# Shaping a nanobody interface against ThiS

The starting design is a 119-residue nanobody with no reliably predicted position on its target, the thiazole biosynthesis protein ThiS from Brevibacillus. All structures here are computed, and every effect on binding is a judgement drawn from a model's assessment of the interface, not a measurement.

Target sequence: MIVQLNGKKVELAEEITTVRALLASYSLQEKIVVVERNGEIIDRSAYEQTPIADGDRIEIVHFVGGG

Starting nanobody: QVQLQESGGGLVQPGGSLRLSCAASGFTISDKNMYWVRQAPEKGLEWVSTIKYDGDGTYYKDSVKGRFTVSRDNAKNTLYLQMNSLKPEDAAQYYCATTSPESYYEAYRGQGTQVTVSS

The predicted pose of the binder on its target:
């Protein structure tokens, strides 16, 4: 499937079907992030239950460094 | 190089107001979604507010709706957070943030500004 991540189109592997799986594919499952899907903030407790669909617009805000 | 610098924090009484500023350099603030996040001692980062680049849409965490207002001044390349009716639970280090153009998931943030609310 194809989604937008932080404004860029990306093709996701077939097994990436949830927000949790998406985060894991970038090694972010143990990181503190803010995830927005189609304009809605997804709480960490909902990561495993929140599906990802073709054409979704996703923002991942992972804080790196203080700069 | 992208830089964000927060300011405007301080000590206020419950019910008081503060206006935070986030001066941006290295990019045009109106081209990107901008975020306010906060971190209280011994807690993780918490999303507070978003302002969207593509329609000036604003969004807030439920516990701050009606009390906080996010805005920006494109001429000054500066993001603001007006905080009214402050409560002790709002005390935190506040950061502004934006996503990196070099990554699918990374964000830039500043050093933060401290907001303290005490009776």
């Amino acid at each position: 499937m194809i989604v937008q991540l932080n404004g860029k189109k990306v093709e996701l592997a077939e097994e990436i079907t949830t927000v949790r799986a998406l985060l894991a594919s970038y090694s972010l499952q143990e990181k503190i992030v803010v995830v927005e899907r189609n304009g809605e903030i997804i709480d960490r407790s909902a990561y495993e239950q929140t599906p990802i669909a073709d054409g979704d617009r996703i923002e991942i805000v992972h804080f790196v460094g203080g700069g | 190089q992208v830089q964000l610098q927060e300011s405007g924090g301080g000590l206020v009484q419950p019910g008081g107001s503060l206006r935070l500023s986030c001066a941006a350099s290295g990019f045009t603030i109106s081209d990107k979604n901008m975020y306010w996040v906060r971190q209280a001692p011994e807690k993780g980062l918490e999303w507070v507010s978003t302002i969207k680049y593509d329609g000036d849409g604003t969004y807030y965490k439920d516990s701050v709706k009606g009390r906080f207002t996010v805005s920006r001044d494109n001429a000054k390349n500066t993001l603001y957070l007006q905080m009214n009716s402050l409560k002790p639970e709002d005390a935190a280090q506040y950061y502004c943030a934006t996503t990196s153009p070099e990554s699918y998931y990374e964000a830039y943030r500043g050093q933060g500004t401290q907001v303290t609310v005490s009776s």

Numbering runs sequentially along each chain and follows no antibody scheme. Each round edits the best nanobody so far, called the reference, and is compared with it.

## CDR3 and CDR1

Round 1 makes Ser103Tyr in CDR3, where the serine has no assignable contacts. Predicted affinity is essentially unchanged, and the edit is not kept. Even with the larger side chain, the nanobody's placement remains uncertain.

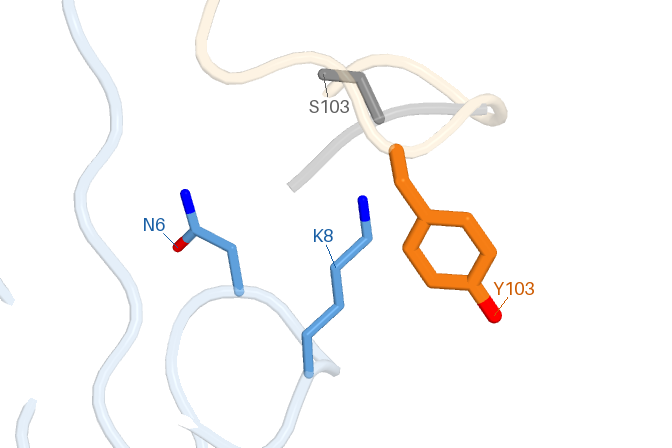
Ser103Tyr near target Asn6 and Lys8, with the old binder laid onto the new pose; the old side chain is gray, the new one orange and target residues blue. Throughout, dashed lines are the polar contacts of just the one model drawn; some don't hold up in repeat predictions, and the text doesn't count them.

Round 2 tries Tyr35Arg + Tyr105Ile, replacing tyrosines in CDR1 and CDR3 whose partners are likewise undefined. The result is a predicted loss. Neither design docks convincingly, so contacts cannot explain it.

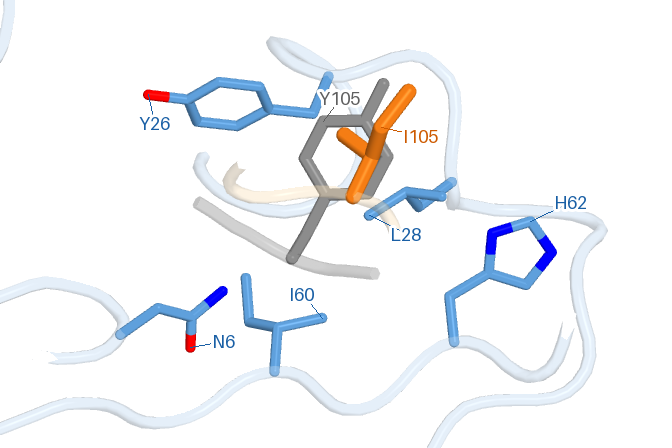
Tyr105Ile beside target Tyr26, Leu28, Ile60 and His62.

In round 3, Ala97Tyr + Thr99Arg enlarges two small CDR3 residues with no established contacts. Predicted affinity is higher, and this design becomes the reference. A defined pose emerges, with Tyr97 lying against target Phe63 and hydrogen bonding to the backbone of target Val64. Arg99 finds no consistent partner, which points toward the tyrosine, although the paired edits cannot be separated.

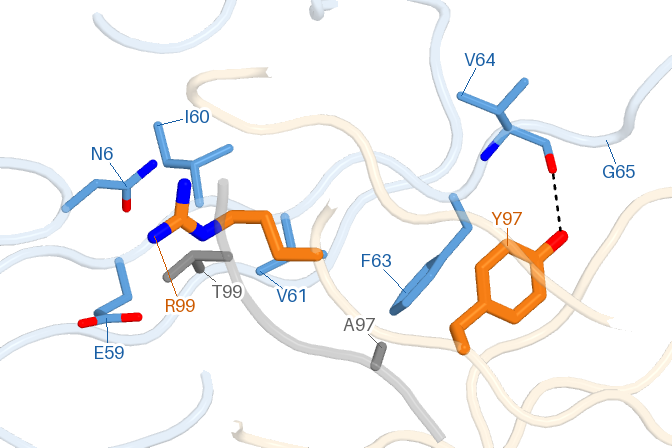
Ala97Tyr + Thr99Arg with target residues including Val61, Phe63 and Val64.

## Along the target's C-terminal strand

Round 4 introduces Glu106His + Ala107Tyr. Glu106 rests against target His62 and Val64, while Ala107 makes main-chain hydrogen bonds with both and touches target Phe63. The pair brings a predicted loss, and the pose becomes uncertain. A tyrosine may be too bulky where the backbones run so close, though the histidine could also contribute.

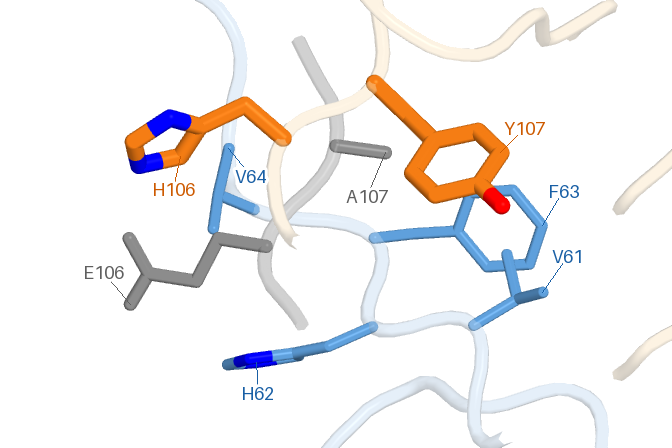
Glu106His + Ala107Tyr along target Val61, His62, Phe63 and Val64.

Round 5 makes Tyr97Leu, exchanging the side chain that meets target Phe63 and bonds to the Val64 backbone. Predicted affinity is lower, with no dependable placement. Leucine is hydrophobic but has neither ring nor hydroxyl, suggesting that this site needs more than a nonpolar surface.

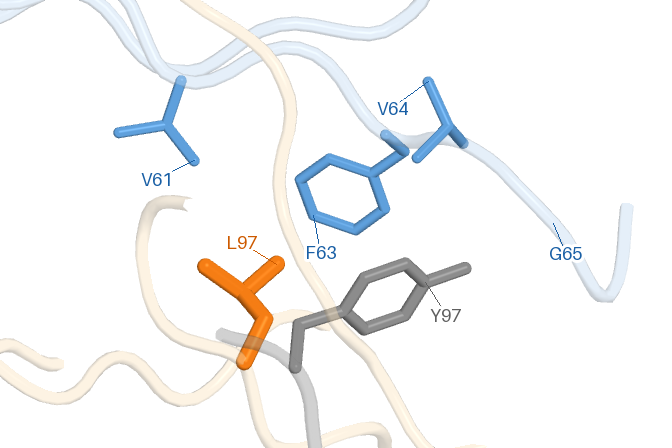
Tyr97Leu beside target Phe63, Val64 and Gly65.

## CDR3 and the surrounding tyrosines

In round 6, Tyr104Gln replaces a residue that touches target Leu5, Asn6 and Lys8 and hydrogen bonds to the first two. Predicted affinity holds level, and the reference stands. Gln104 retains only the bond from its own backbone to Asn6, so the ring's contacts appear dispensable.

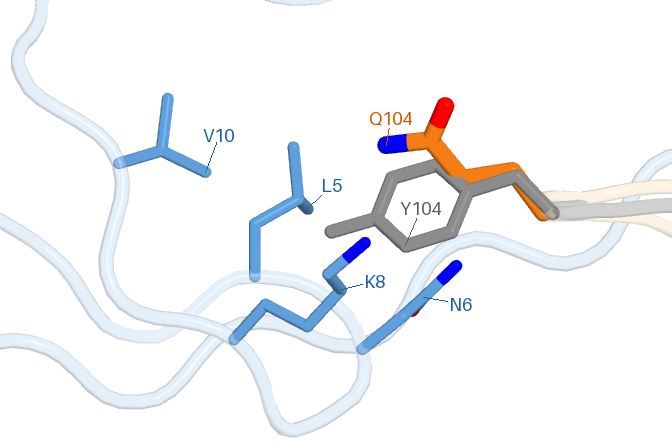
Tyr104Gln near target Leu5, Asn6, Lys8 and Val10.

Round 7 applies Tyr105Leu + Glu106Ile. Tyr105 lies against target Tyr26 and Leu28 and pairs its backbone with His62; Glu106 touches target His62 and Val64. There is no clear predicted change, and neither edit is kept. Leu105 preserves the backbone bond but shifts its packing to target Ile60, while Ile106 keeps the glutamate's partners. Elsewhere, binder Leu45 and Lys52 gain contacts and Tyr104 loses target Leu5, changes that may offset one another.

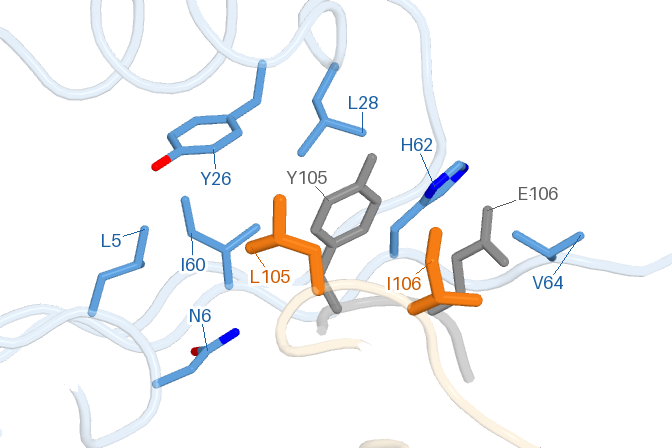
Tyr105Leu + Glu106Ile among target Tyr26, Leu28, Ile60, His62 and Val64.

Round 8, Tyr35Ala + Tyr97His, alters two neighbours of target Phe63. Tyr35 also covers target Val61, and Tyr97 bonds to the Val64 backbone. A large predicted loss follows, leaving no trustworthy pose. Removing one ring and making the other smaller and more polar probably strips away packing around Phe63.

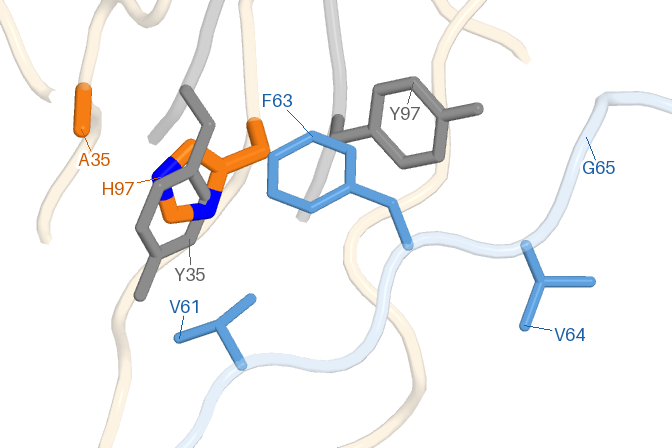
Tyr35Ala + Tyr97His around target Val61, Phe63 and Val64.

With Tyr97Phe + Tyr105Leu, round 9 changes one tyrosine facing target Phe63 and Val64 and another facing target Tyr26 and Leu28. Predicted affinity falls, and the placement becomes doubtful. Since Leu105 is tolerated in round 7, albeit with a different companion edit, the missing hydroxyl at position 97 is the likelier cause.

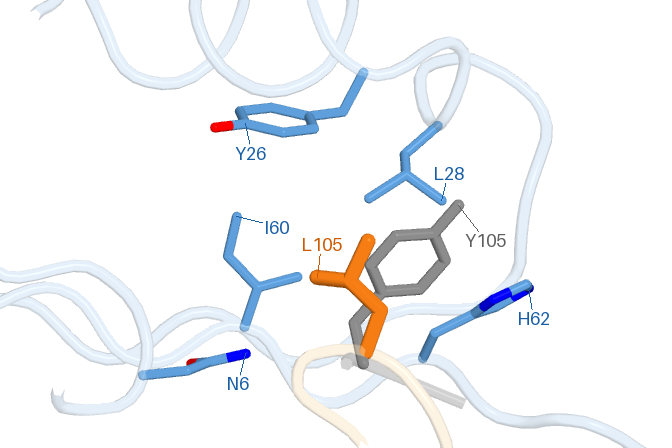
Tyr105Leu beside target Tyr26, Leu28, Ile60 and His62.

Round 10 combines Tyr59Arg + Tyr97Asp. In CDR2, Tyr59 touches target Ile41 and bonds to the Gly39 backbone, while Tyr97 engages target Phe63 and Val64. The outcome is a predicted loss without a settled pose. Both edits put charge beside nonpolar target side chains, where shedding water is likely to be costly.

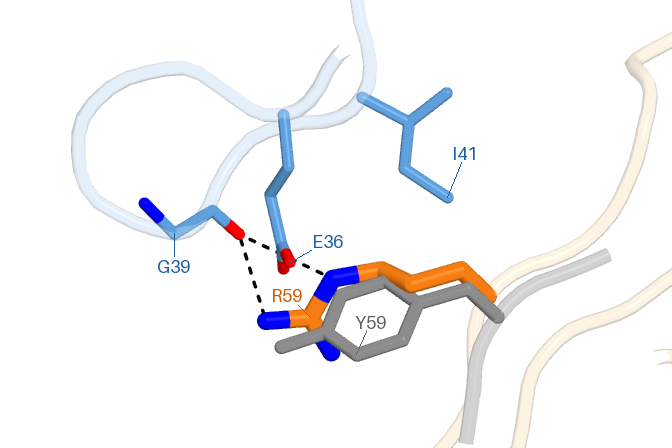
Tyr59Arg near target Glu36, Gly39 and Ile41.

Round 11 makes Tyr104Arg, again replacing the ring beside target Leu5, Asn6 and Lys8. Predicted affinity is about the same, so the tyrosine stays. Arg104 touches Asn6 and keeps the backbone bond to it, and binder Leu45 picks up target Gly66. The nearby like charge of Lys8 seems tolerated, consistent with a permissive position.

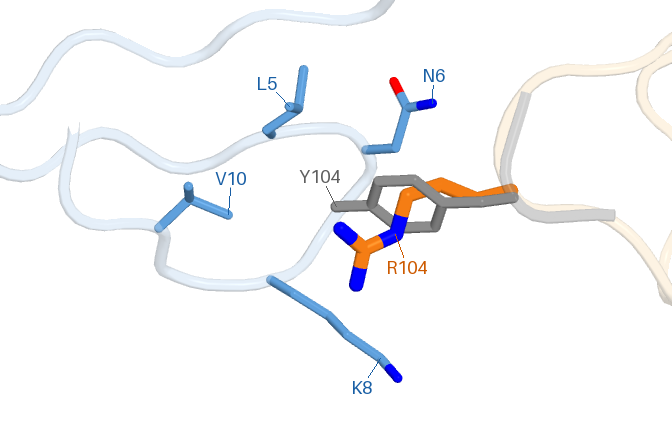
Tyr104Arg near target Leu5, Asn6, Lys8 and Val10.

In round 12, Tyr35Arg alone replaces the ring covering target Val61 and Phe63. Predicted affinity drops, and the model no longer places the nanobody reliably. A flexible, charged side chain is presumably a poor match for this hydrophobic patch.

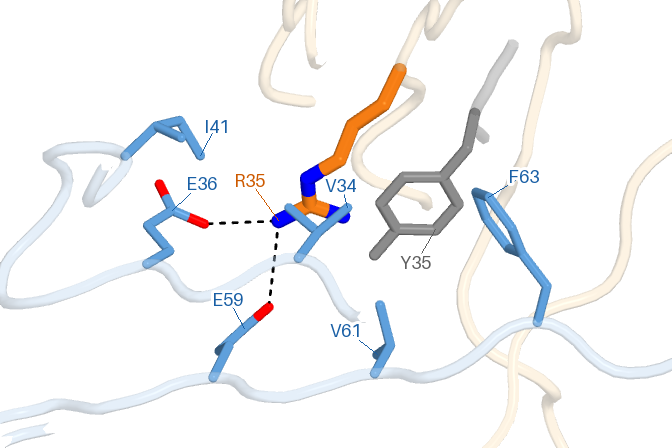
Tyr35Arg among target Val34, Glu36, Glu59, Val61 and Phe63.

Round 13, Tyr105Phe, removes the hydroxyl from the ring against target Tyr26 and Leu28. This yields a predicted gain and a new reference. Phe105 keeps those partners and the backbone bond with His62, and also reaches target Leu5 and Ile60, while binder Tyr104 loses target Lys8. Without a polar tip, the ring probably settles more fully into this hydrophobic pocket.

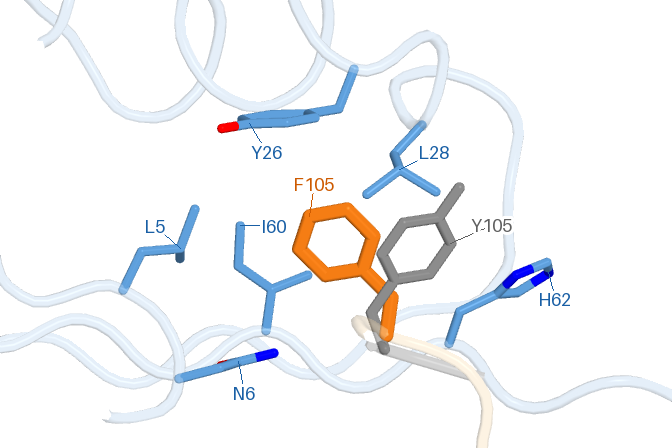
Tyr105Phe among target Leu5, Tyr26, Leu28, Ile60 and His62.

## CDR2 and the face of the sheet

Round 14 introduces Tyr35Trp + Lys52Tyr. Tyr35 sits on target Val61 and Phe63, and Lys52 forms a salt bridge with target Glu36. Predicted affinity is lower. Trp35 keeps both partners, whereas Tyr52 meets Glu36 through a hydrogen bond. Losing the charge pair is a plausible cause, but a cost from the larger ring cannot be excluded.

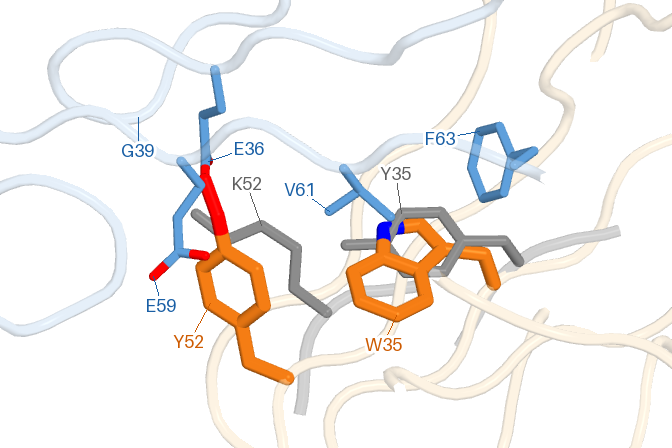
Tyr35Trp + Lys52Tyr with target Glu36, Glu59, Val61 and Phe63.

Round 15 tries Gly57Thr + Arg99Lys. Binder Gly57 has no persistent partner, and Arg99 only grazes target Asn6, Ile60 and Val61. A predicted gain results, and both edits are carried forward. Thr57 makes no lasting contact and Lys99 merely brushes Asn6, so their own contacts do not explain it. The effect may be indirect: binder Leu45 now meets target Ile32, and Tyr59 touches and hydrogen bonds to target Glu36.

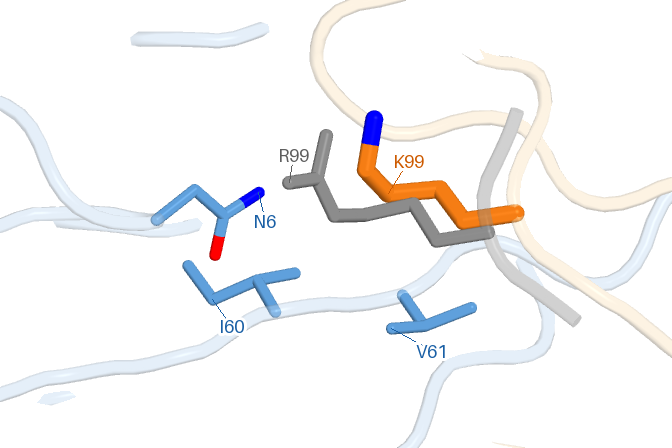
Arg99Lys near target Asn6, Ile60 and Val61.

## The strand edge and its flanks

In round 16, Phe105Leu + Glu106Leu replaces the ring among target Leu5, Tyr26, Leu28 and Ile60, and the glutamate against His62 and Val64. Predicted affinity is far lower. Leu105 loses Leu5 and Leu28, Leu106 loses Val64, and binder Tyr35 and Tyr59 part from target Val34 and Glu36, respectively. A new salt bridge from Lys99 to target Glu59 does not compensate. Leucine may fill the pocket less well than phenylalanine; the neutral result in round 7 is a comparison with tyrosine.

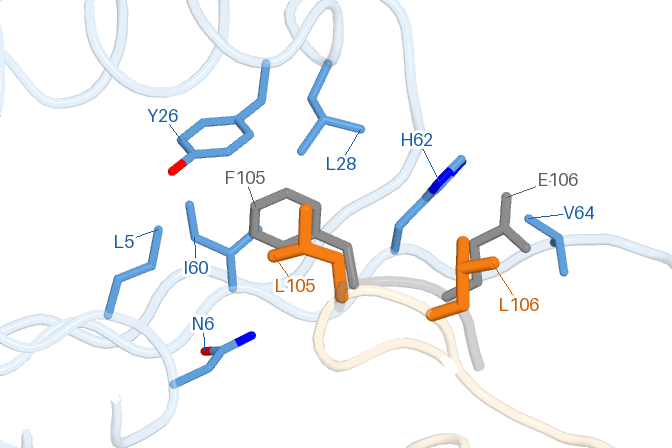
Phe105Leu + Glu106Leu among target Leu5, Tyr26, Leu28, Ile60, His62 and Val64.

Round 17 makes Tyr97Ala + Tyr104Pro, changing the tyrosine at target Phe63 and Val64 and the one at target Leu5 and Asn6. The predicted loss is large. Ala97 still touches Phe63 but lacks the bond to Val64, and Pro104 keeps only a backbone bond to Asn6. Binder Arg109 gains a bond to the Val64 backbone, while Tyr35 loses target Val34. Earlier rounds implicate position 97, although proline may also strain the loop.

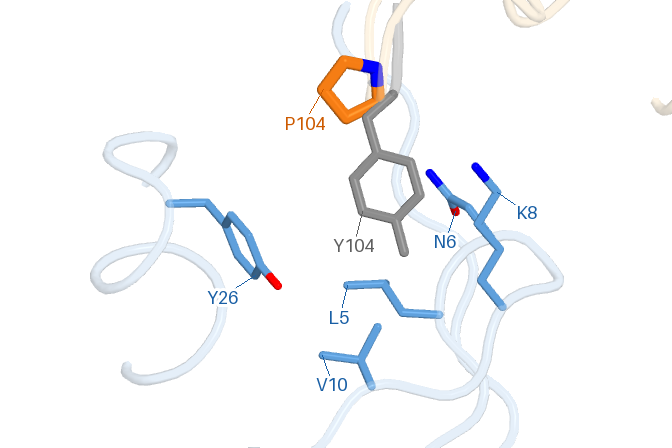
Tyr104Pro near target Leu5, Asn6, Lys8 and Tyr26.

Round 18 pairs Tyr59Phe + Ala107Asp. Tyr59 hydrogen bonds to target Glu36 and the Gly39 backbone and touches Ile41; Ala107 pairs with the target His62 backbone and touches Phe63. Predicted affinity falls sharply, and no reliable pose remains. Phenylalanine cannot make the hydroxyl's bonds, and aspartate brings charge toward a nonpolar ring, so either edit could be responsible.

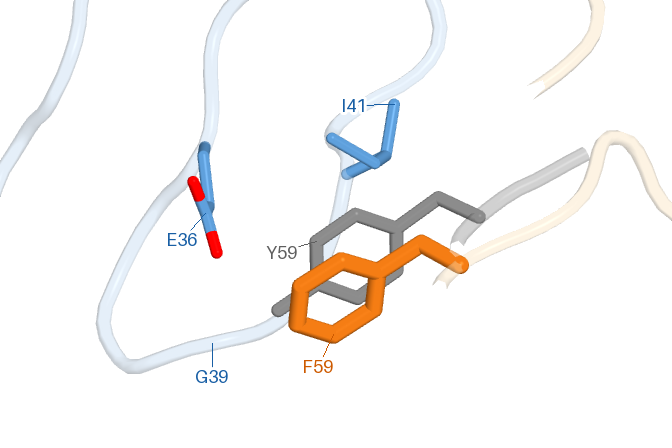
Tyr59Phe beside target Glu36, Gly39 and Ile41.

Round 19 applies Tyr97Ala + Tyr104Glu to the tyrosines that meet target Phe63 and Val64, and Leu5 and Asn6, respectively. It produces a large predicted loss. Ala97 retains only Phe63, and Glu104 only its backbone bond to Asn6. Binder Arg109 and Tyr35 change contacts as in round 17, and Lys52 gains packing against target Glu36. The shared alanine is the simplest explanation for both losses, though it is never tested alone on this reference.

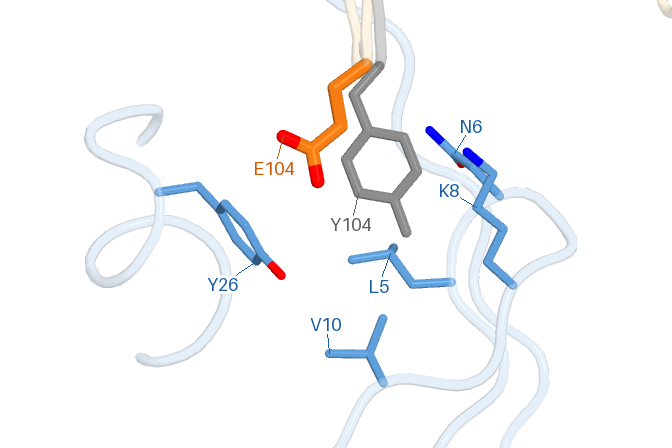
Tyr104Glu near target Leu5, Asn6, Lys8 and Tyr26.

## The interface as a whole

The best design is the reference from round 15, carrying Gly57Thr + Ala97Tyr + Thr99Lys + Tyr105Phe relative to the start. Its predicted affinity is far higher than the starting design's, and its interface is modelled with moderate confidence.

Final nanobody: QVQLQESGGGLVQPGGSLRLSCAASGFTISDKNMYWVRQAPEKGLEWVSTIKYDGDTTYYKDSVKGRFTVSRDNAKNTLYLQMNSLKPEDAAQYYCYTKSPESYFEAYRGQGTQVTVSS

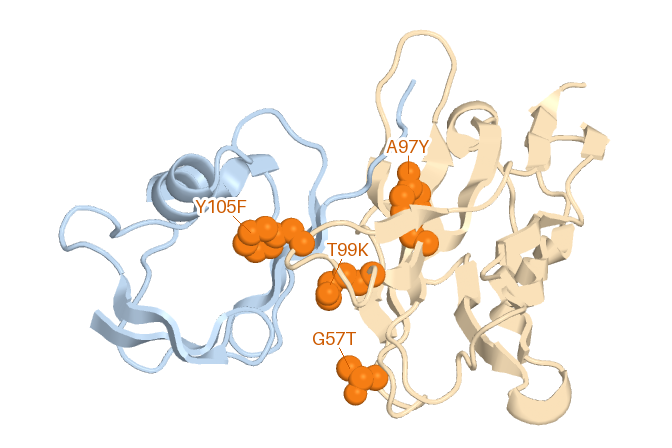
The final complex, with the target pale blue, the binder pale orange and side chains that differ from the start as orange spheres.

The predictions favor a binder that surrounds target Phe63, here with Tyr35, Tyr97 and Ala107 and the framework residues Val37, Leu45 and Trp47. Tyrosine is preferred at binder position 97, where it offers both a ring and a hydrogen bond to the target backbone. At 105, phenylalanine best suits the pocket of target Leu5, Tyr26, Leu28 and Ile60, while the backbones of binder residues 105 and 107 pair with target His62.

Around target Glu36, the modelled preference is for a positive charge at binder position 52 and a tyrosine at 59, though both inferences rest on paired edits. Binder position 104 is more forgiving, accepting glutamine or arginine. The predictions argue against replacing Tyr97 or putting arginine at 35 and, less directly, against shrinking Tyr35 or Phe105 or adding bulk or charge at 107.